Shaping a helical minibinder against a Rhizoctonia solani protein

The starting design is a 73-residue minibinder that rests two helices on an integrase zinc-binding domain-containing protein from Rhizoctonia solani.

Target: MLPAEVFANTSEEELEIVTEVRSKLREDPSLEPIIQFLTEDADNAPPSIRKAYRDYDWEEDLLWYRGKLVVPDSEPLKEQLLREFHNSPLAGHPGQQRTLELLSRNYWWPGMKSTAKEWVECCPVCQAN

Starting design: NNLTRAERERLIRKYRRYIRQDGKAYAVYAHMFRMAVRDGDAREARASRDIMEELAEGMQETKELLKEVLAMQ

Modelled complex:
């Protein structure tokens, strides 16, 4: 079960995206060391690793960074989230700062600000206006 | 030199594992550092760099311990 307070008002499309995140987390080589530490090796890791990964948590088979859901390095997943928070009728094509604000309430990946900026800059609807 | 052979081998495996784990974490934070710089997020970039420095120091300390254990007879 997902943490209720994080996803209380989440659309069906967004819940499907979270399900896909859960299935793809272990396929991301950049996340493997973090997940292994949190699930298997905490007691046998050097103090430097415990300190390095202290902001990560593992709950509900999901990876969390400072309370935000970590999205694996998958372009289709990132695009699905950007479509939900920028392109969807409810979102209404907000600017890059607003799009980032909406995403960053619940999600995190390295470089997310640049990803959102590039998405908005390349959006045909936003360019036409 | 008072370690049993089994104890020495256990420490060697442990220290090699520590170095590998710190190296993987270093790579994670190097990527995060590059992305923070791209985003113009100076605070996150500094935080990632500080963690990288701590990991490098930890790796060096562990390498010195490993060298001592390997030199034991």
């Amino acid at each position: 079960m997902l943490p209720a307070e994080v996803f209380a008002n989440t659309s069906e499309e967004e819940l499907e995206i979270v399900t896909e995140v859960r299935s793809k987390l272990r396929e991301d080589p950049s996340l493997e060391p973090i997940i292994q530490f949190l699930t298997e090796d905490a007691d046998n890791a050097p103090p430097s690793i415990r300190k390095a990964y202290r902001d990560y948590d593992w709950e509900e088979d999901l990876l969390w960074y400072r309370g935000k859901l970590v999205v694996p390095d998958s372009e289709p997943l990132k695009e699905q989230l950007l479509r939900e928070f920028h392109n969807s009728p409810l979102a209404g094509h907000p600017g890059q700062q607003r799009t980032l604000e909406l995403l960053s309430r619940n999600y995190w990946w390295p470089g997310m600000k640049s990803t959102a900026k590039e998405w908005v800059e390349c959006c045909p609807v936003c360019q036409a206006n | 030199n008072n370690l049993t052979r089994a104890e020495r081998e256990r420490l060697i495996r442990k220290y090699r594992r520590y170095i590998r784990q710190d190296g993987k974490a270093y790579a994670v934070y190097a990527h995060m550092f590059r992305m923070a710089v791209r985003d113009g997020d100076a605070r996150e970039a500094r935080a990632s760099r500080d963690i990288m420095e701590e990991l490098a120091e930890g790796m060096q300390e562990t390498k010195e311990l490993l060298k001592e254990v390997l030199a034991m007879q």

Helix 1 runs from the target's A45 and P46, past Y53, to P110 and S114, while helix 2 lies against target S48, K51, A52 and R66. All structures and changes in binding here are predicted, not measured. Each step makes substitutions in the running best binder, and the contact partners named belong to the target.

What comes of Y18->F, Q21->E, E44->Q and I51->L? Y18 rests on target A45 and P46, Q21 on P46 and I49, and I51 on A52; E44 bonds to Y65 and R66.

Prediction: The variant scores level with the running best and is not kept. Each replacement retains the same partners, suggesting that Y18's hydroxyl and E44's charge are dispensable here.

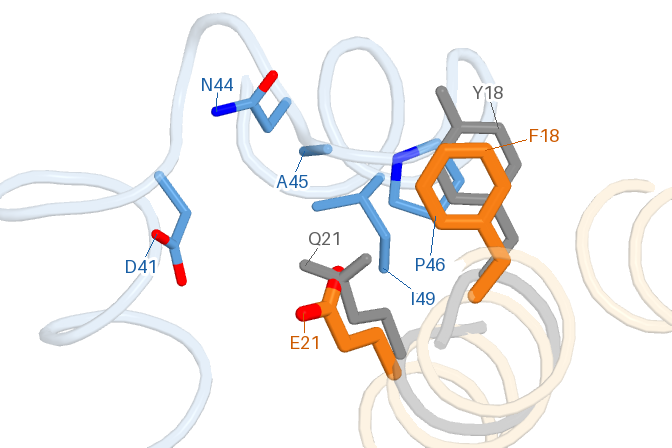
Q21->E and Y18->F near target A45, P46 and I49, with old side chains gray, new ones orange and target residues blue. Throughout, dashed lines are the polar contacts of just the one model drawn; the text counts only contacts that most of the models share.

How do Y18->W, Q21->M and E44->A fare? The first two sites flank target P46, and E44 forms a salt bridge with R66.

Prediction: Predicted affinity holds steady, so the start stays. W18 hydrogen-bonds to the target's N44 backbone and M21 reaches A45, perhaps offsetting A44's loss of contact.

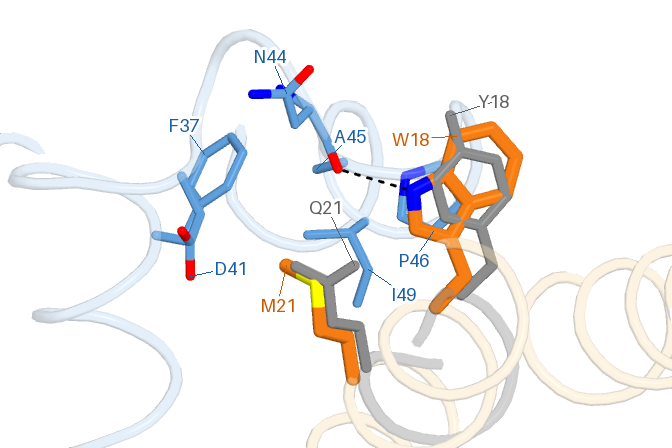
Q21->M and Y18->W near target N44, A45, P46 and I49.

What about Q21->E, D22->P, M35->E and R38->Q? Q21 touches target P46 and I49, D22 hydrogen-bonds to S48, M35 covers P110 and G111, and R38 grazes S114.

Prediction: Predicted affinity decreases sharply. The binder shifts, bringing E21 near the target's like-charged E32 and pulling Y29 off A52 and Y53. Proline may distort helix 1.

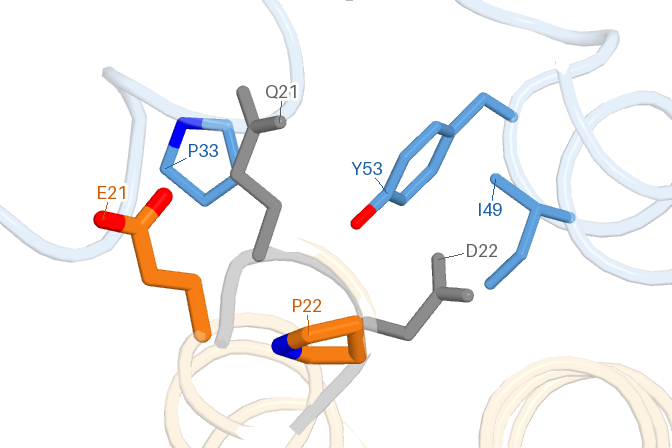
Q21->E and D22->P near target P33, I49 and Y53, with the old binder overlaid on the new pose.

What follows from D22->S, K24->R, R38->I and D39->W? D22 bonds to target S48, K24 leans on P33, R38 skims S114, and D39 hydrogen-bonds to K113 and S114.

Prediction: This scores far below the running best, with no reliable placement. Tryptophan cannot accept hydrogen bonds as aspartate does, which is one plausible cause.

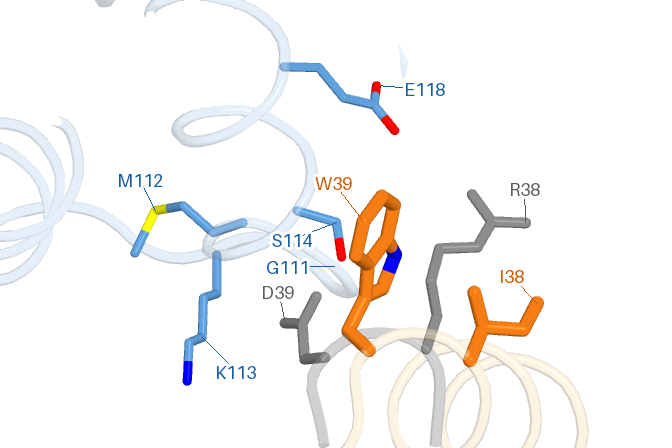
D39->W and R38->I near target G111, K113 and S114, overlaid on the earlier pose.

How do Q21->F, M35->S, E44->V and L55->V compare? Q21 meets target P46 and I49, M35 meets P110 and G111, E44 pairs with R66, and L55 covers S48 and A52.

Prediction: They are expected to reduce affinity greatly. F21 spreads onto Q36 and F37, but V44 loses contact and V55 hardly reaches A52. Added packing apparently cannot repay losses elsewhere.

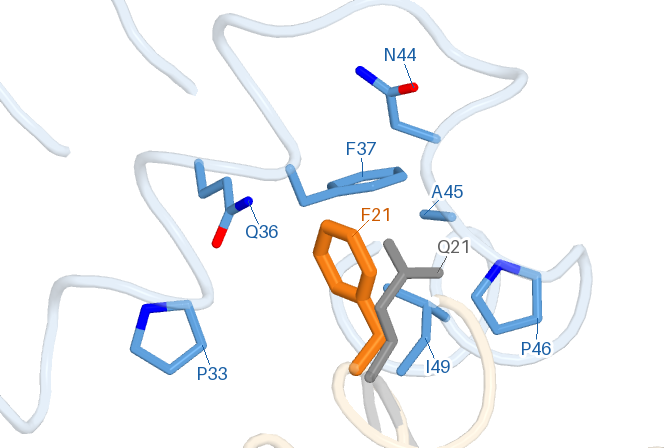
Q21->F near target Q36, F37, P46 and I49.

What do Y18->M, K24->A, V28->L and Y29->V bring? Y18 lies on target A45 and P46, K24 on P33, and V28 just reaches I34; Y29 contacts Y53 and hydrogen-bonds to A52's backbone.

Prediction: Predicted affinity decreases. L28 settles against I34, but M18 gives up A45 and V29 disengages. Losing both aromatic rings together may cost too much packing.

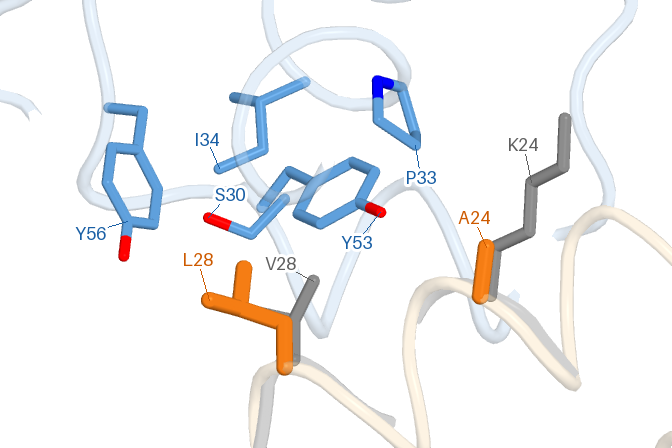
V28->L and K24->A near target P33, I34 and Y53.

Where do Y18->I, R38->K and L55->K lead? Y18 covers target A45 and P46, R38 brushes S114, and L55 sits on S48 and A52.

Prediction: The variant scores well below the running best, and its position is uncertain. Lysine may be a poor substitute for leucine against the small, nonpolar A52.

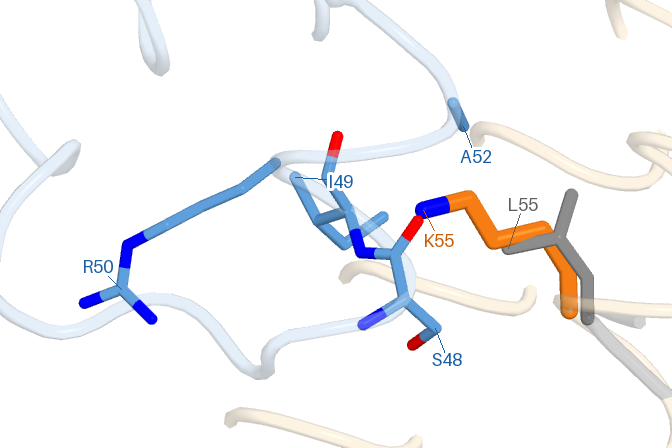
L55->K near target S48 and A52, overlaid on the earlier pose.

What is the effect of Y18->E, A25->R, Y29->E and R38->K? Y18 touches target A45 and P46, A25 and Y29 share Y53, and R38 borders S114.

Prediction: Predicted affinity decreases steeply, and no dependable complex emerges. Charged side chains probably suit these largely nonpolar patches poorly.

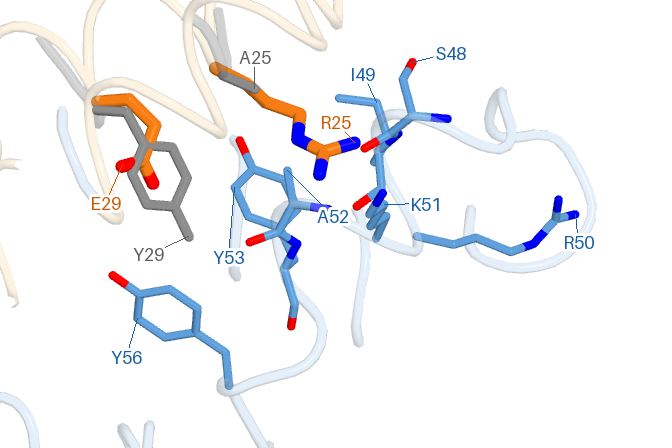
A25->R and Y29->E near target I49, A52 and Y53, overlaid on the earlier pose.

How does the binder respond to R17->Y, Q21->G and K24->H? R17 grazes target N44, Q21 rests on P46 and I49, and K24 on P33.

Prediction: It scores far below the running best. Y17 hydrogen-bonds to D41 and H24 keeps P33, but G21 scarcely meets I49. Glycine likely leaves a gap and loosens the helix.

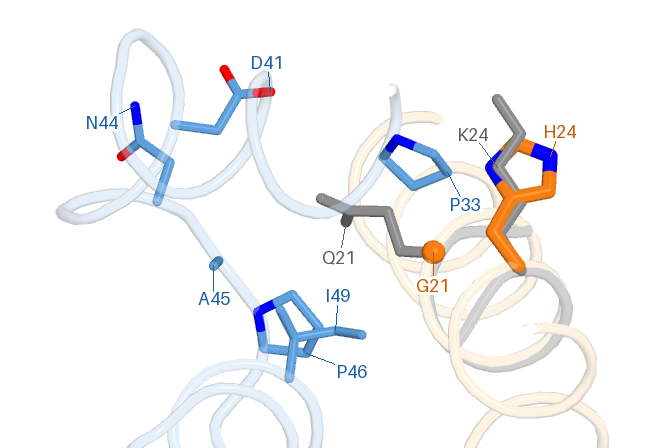
Q21->G and K24->H near target P33, P46 and I49.

What happens with A25->V, E44->M and I51->W? A25 sits against target Y53, E44 bonds to Y65 and R66, and I51 touches A52.

Prediction: A large decrease in affinity is expected. The binder docks differently, with V25 on A52, M44 on P29 and S30, and W51 against I34, W108 and P110. The extra bulk may not fit the original arrangement.

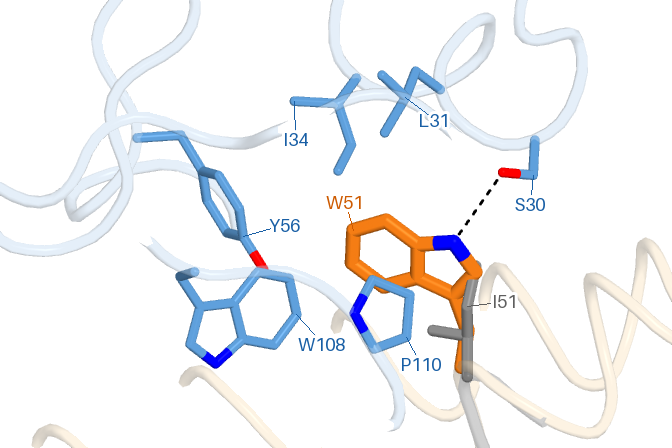
I51->W near target S30, I34, W108 and P110, with the old binder overlaid on the new pose.

What of K24->D, V28->P, M35->I and L55->F? K24 contacts target P33, V28 skims I34, M35 covers P110 and G111, and L55 covers S48 and A52.

Prediction: These score far below the running best, without a trustworthy pose. Proline could disrupt helix 1, or phenylalanine could crowd A52.

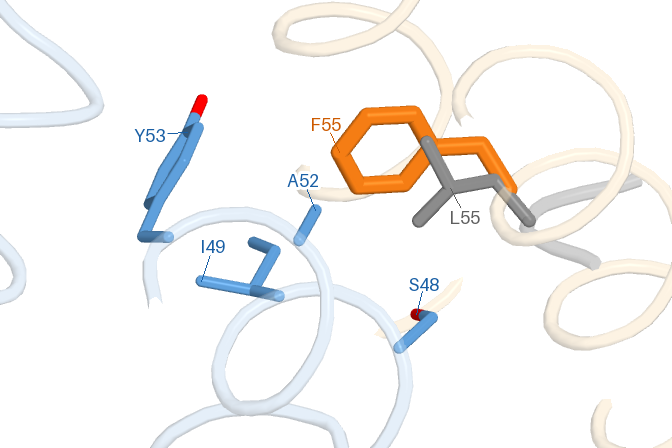
L55->F near target S48, A52 and Y53.

How do K24->L, A25->L and E44->F turn out? K24 lies on target P33, A25 on Y53, and E44 pairs with R66.

Prediction: Predicted affinity again decreases heavily, and placement is unresolved. Position 25 may lack room for leucine, though the other substitutions could contribute.

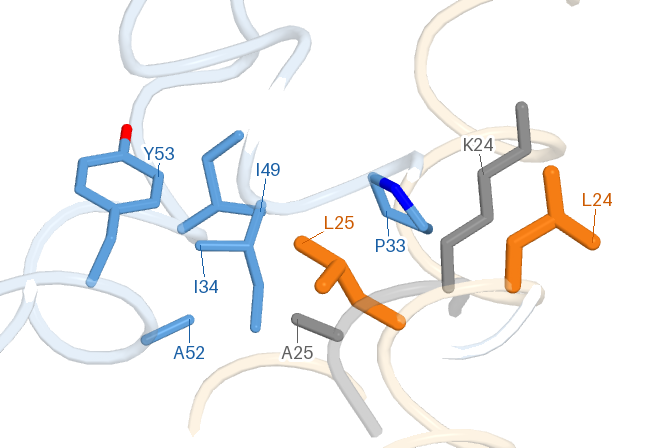
A25->L and K24->L near target P33, I49 and Y53.

What results from Q21->M, H31->R and I51->M? Q21 touches target P46 and I49, H31 touches P110, and I51 touches A52.

Prediction: The variant scores above the start and becomes the running best. M21 lies on A45 and I49, M51 extends to target K51, and R31 forms a salt bridge with D73 despite nearby K78. Binder K24 also pairs with target E32. New charge pairs and flexible packing plausibly help, but no substitution is isolated.

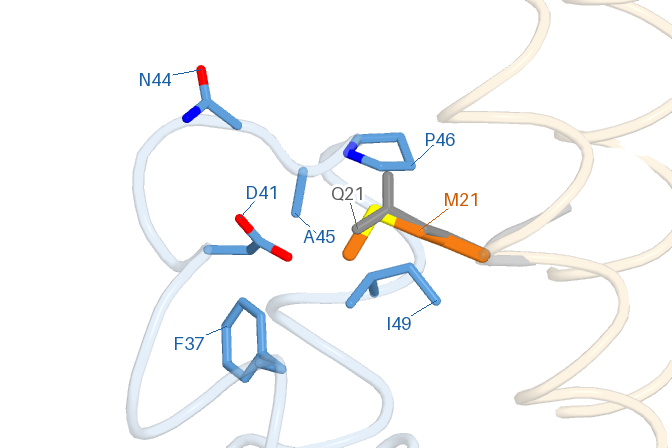
Q21->M near target A45, P46 and I49.

What do R10->Q, Y29->V and M35->G do? R10 has no lasting partner, Y29 bonds to and rests on target A52, and M35 covers P110 and G111.

Prediction: Predicted affinity is essentially unchanged, and nothing is carried forward. V29 and G35 nearly lose contact, while binder V28 meets I34 and Y53, possibly compensating.

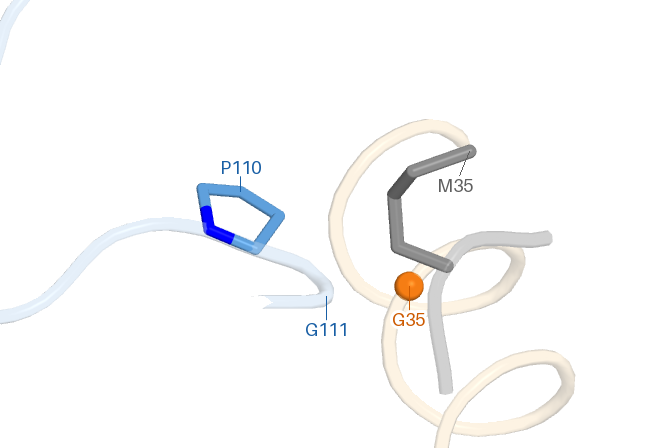
M35->G near target P110 and G111.

How does the design take Y18->W, M32->L, S48->H and M59->K? Y18 rests on target A45 and P46, and M32 on W108; binder S48 and M59 make no stable contact.

Prediction: The set is expected to enhance affinity and becomes the running best. W18 adds a hydrogen bond to target N44 and L32 adds P110, while H48 and K59 stay clear. The added contacts may explain the gain, although W18 brings none in the second step's combination.

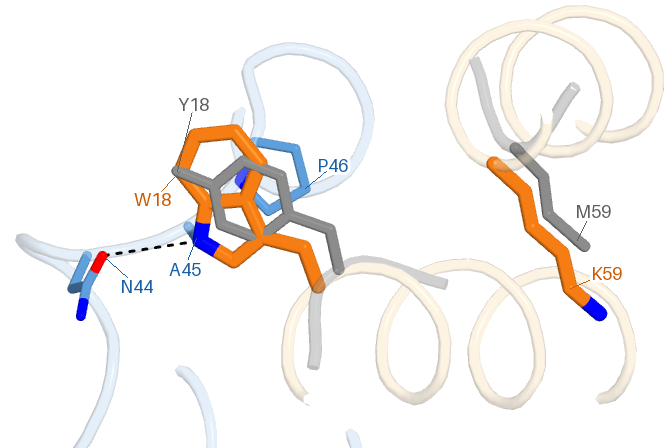
Y18->W and M59->K, with target N44, A45 and P46.

What comes of K14->E, W18->F, K24->F and E44->Q? K14 grazes target N44, W18 bonds to it, K24 pairs with E32, and E44 with R66.

Prediction: This scores far below the running best, with no reliable pose. F18 and Q44 are tolerated in the first step, so suspicion falls more on E14, F24 or the combined loss of polar bonds.

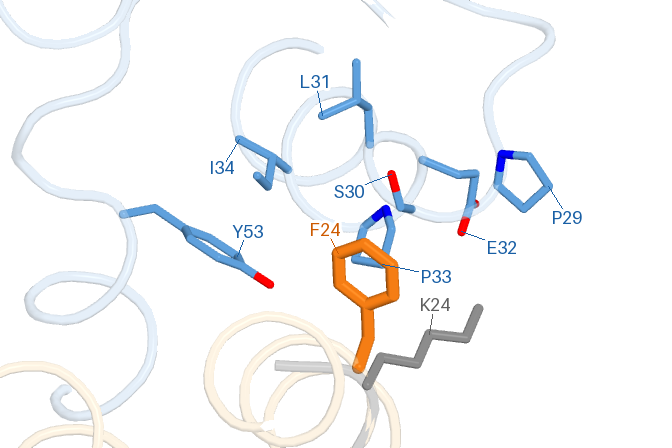
K24->F near target E32, P33 and I34, overlaid on the earlier pose.

How do G23->S, K24->Q and M35->G compare? G23 has no partner, K24 contacts target E32 and P33, and M35 covers P110 and G111.

Prediction: They score about even with the running best, which stays. Q24 keeps P33 without the salt bridge, G35 mostly withdraws, and D22 loses its bond to target S48. None of the lost contacts seems essential here.

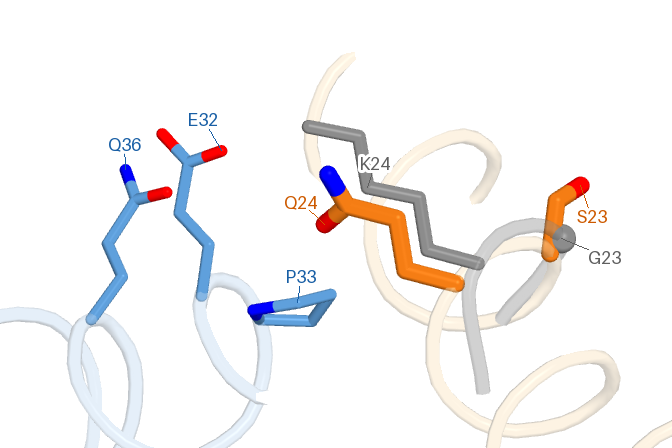
K24->Q and G23->S near target E32, P33 and Q36.

What about M21->T, V28->N and Y29->V? M21 touches target D41, A45 and I49, V28 touches P33, and Y29 bonds to A52.

Prediction: Predicted affinity decreases markedly. T21 meets P46 and I49, N28 meets S30, and V29 only skims Y53; binder R31 loses D73 and L32 loses W108. Since V29 is tolerated once before, the polar residues at 21 and 28 are likelier causes.

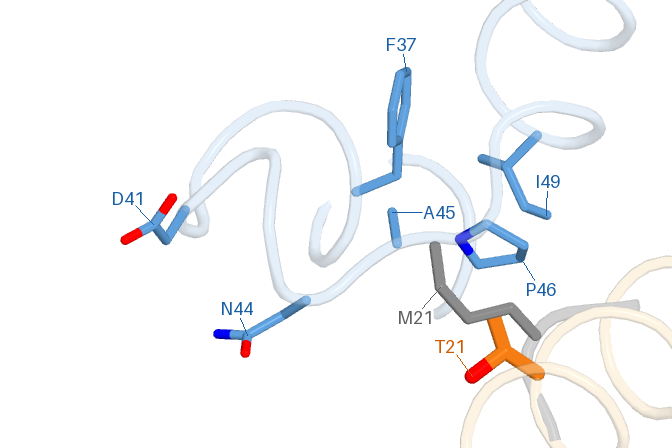
M21->T near target D41, A45, P46 and I49.

Where do K14->L, K24->R and A25->V lead? K14 brushes target N44, K24 contacts E32 and P33, and A25 sits against Y53.

Prediction: They are expected to reduce affinity substantially. The binder reorients, with L14 on D41, R24 on P29 and E32, and V25 on P33. Crowding at position 25 would fit every enlargement tried there.

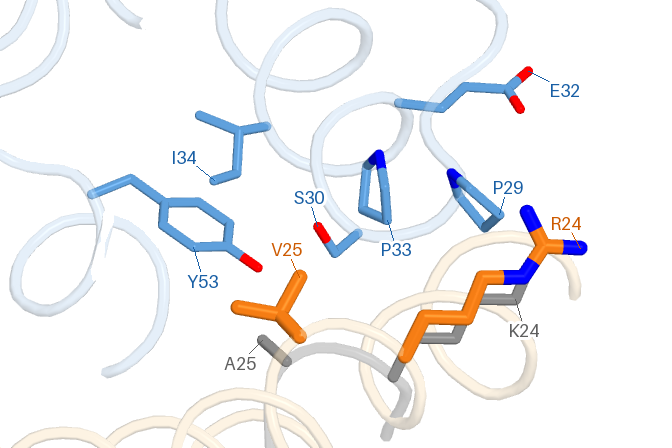
K24->R and A25->V near target P29, E32, P33 and Y53, with the old binder overlaid on the new pose.

The overall best carries Y18->W, Q21->M, H31->R, M32->L, S48->H, I51->M and M59->K. It scores above the start, with a confidently modelled interface.

Final design: NNLTRAERERLIRKYRRWIRMDGKAYAVYARLFRMAVRDGDAREARAHRDMMEELAEGKQETKELLKEVLAMQ

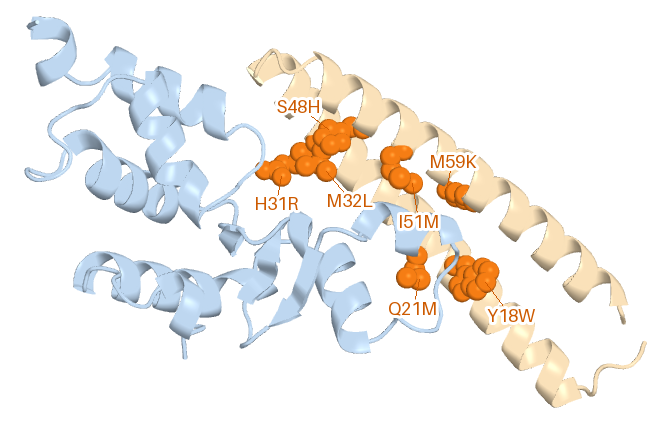
The final complex, with the target pale blue, the binder pale orange and the changed side chains as orange spheres.

For this target, the predictions favor an aromatic residue at binder position 18 over target A45 and P46, methionine at 21 against I49, and alanine at 25 against Y53. Leucine at 32 suits target W108 and P110, while methionine at 51 and leucine at 55 suit the stretch from S48 to A52. Favored polar contacts join binder R31 to target D73, and binder D39 to S114. Positions 24, 29, 35 and 44 can give up contacts in some combinations.

The predictions disfavor enlarging position 25, replacing L55, putting proline or new charges against the nonpolar patches, and using glycine or threonine at 21. Because substitutions always come in groups, these preferences remain inferences.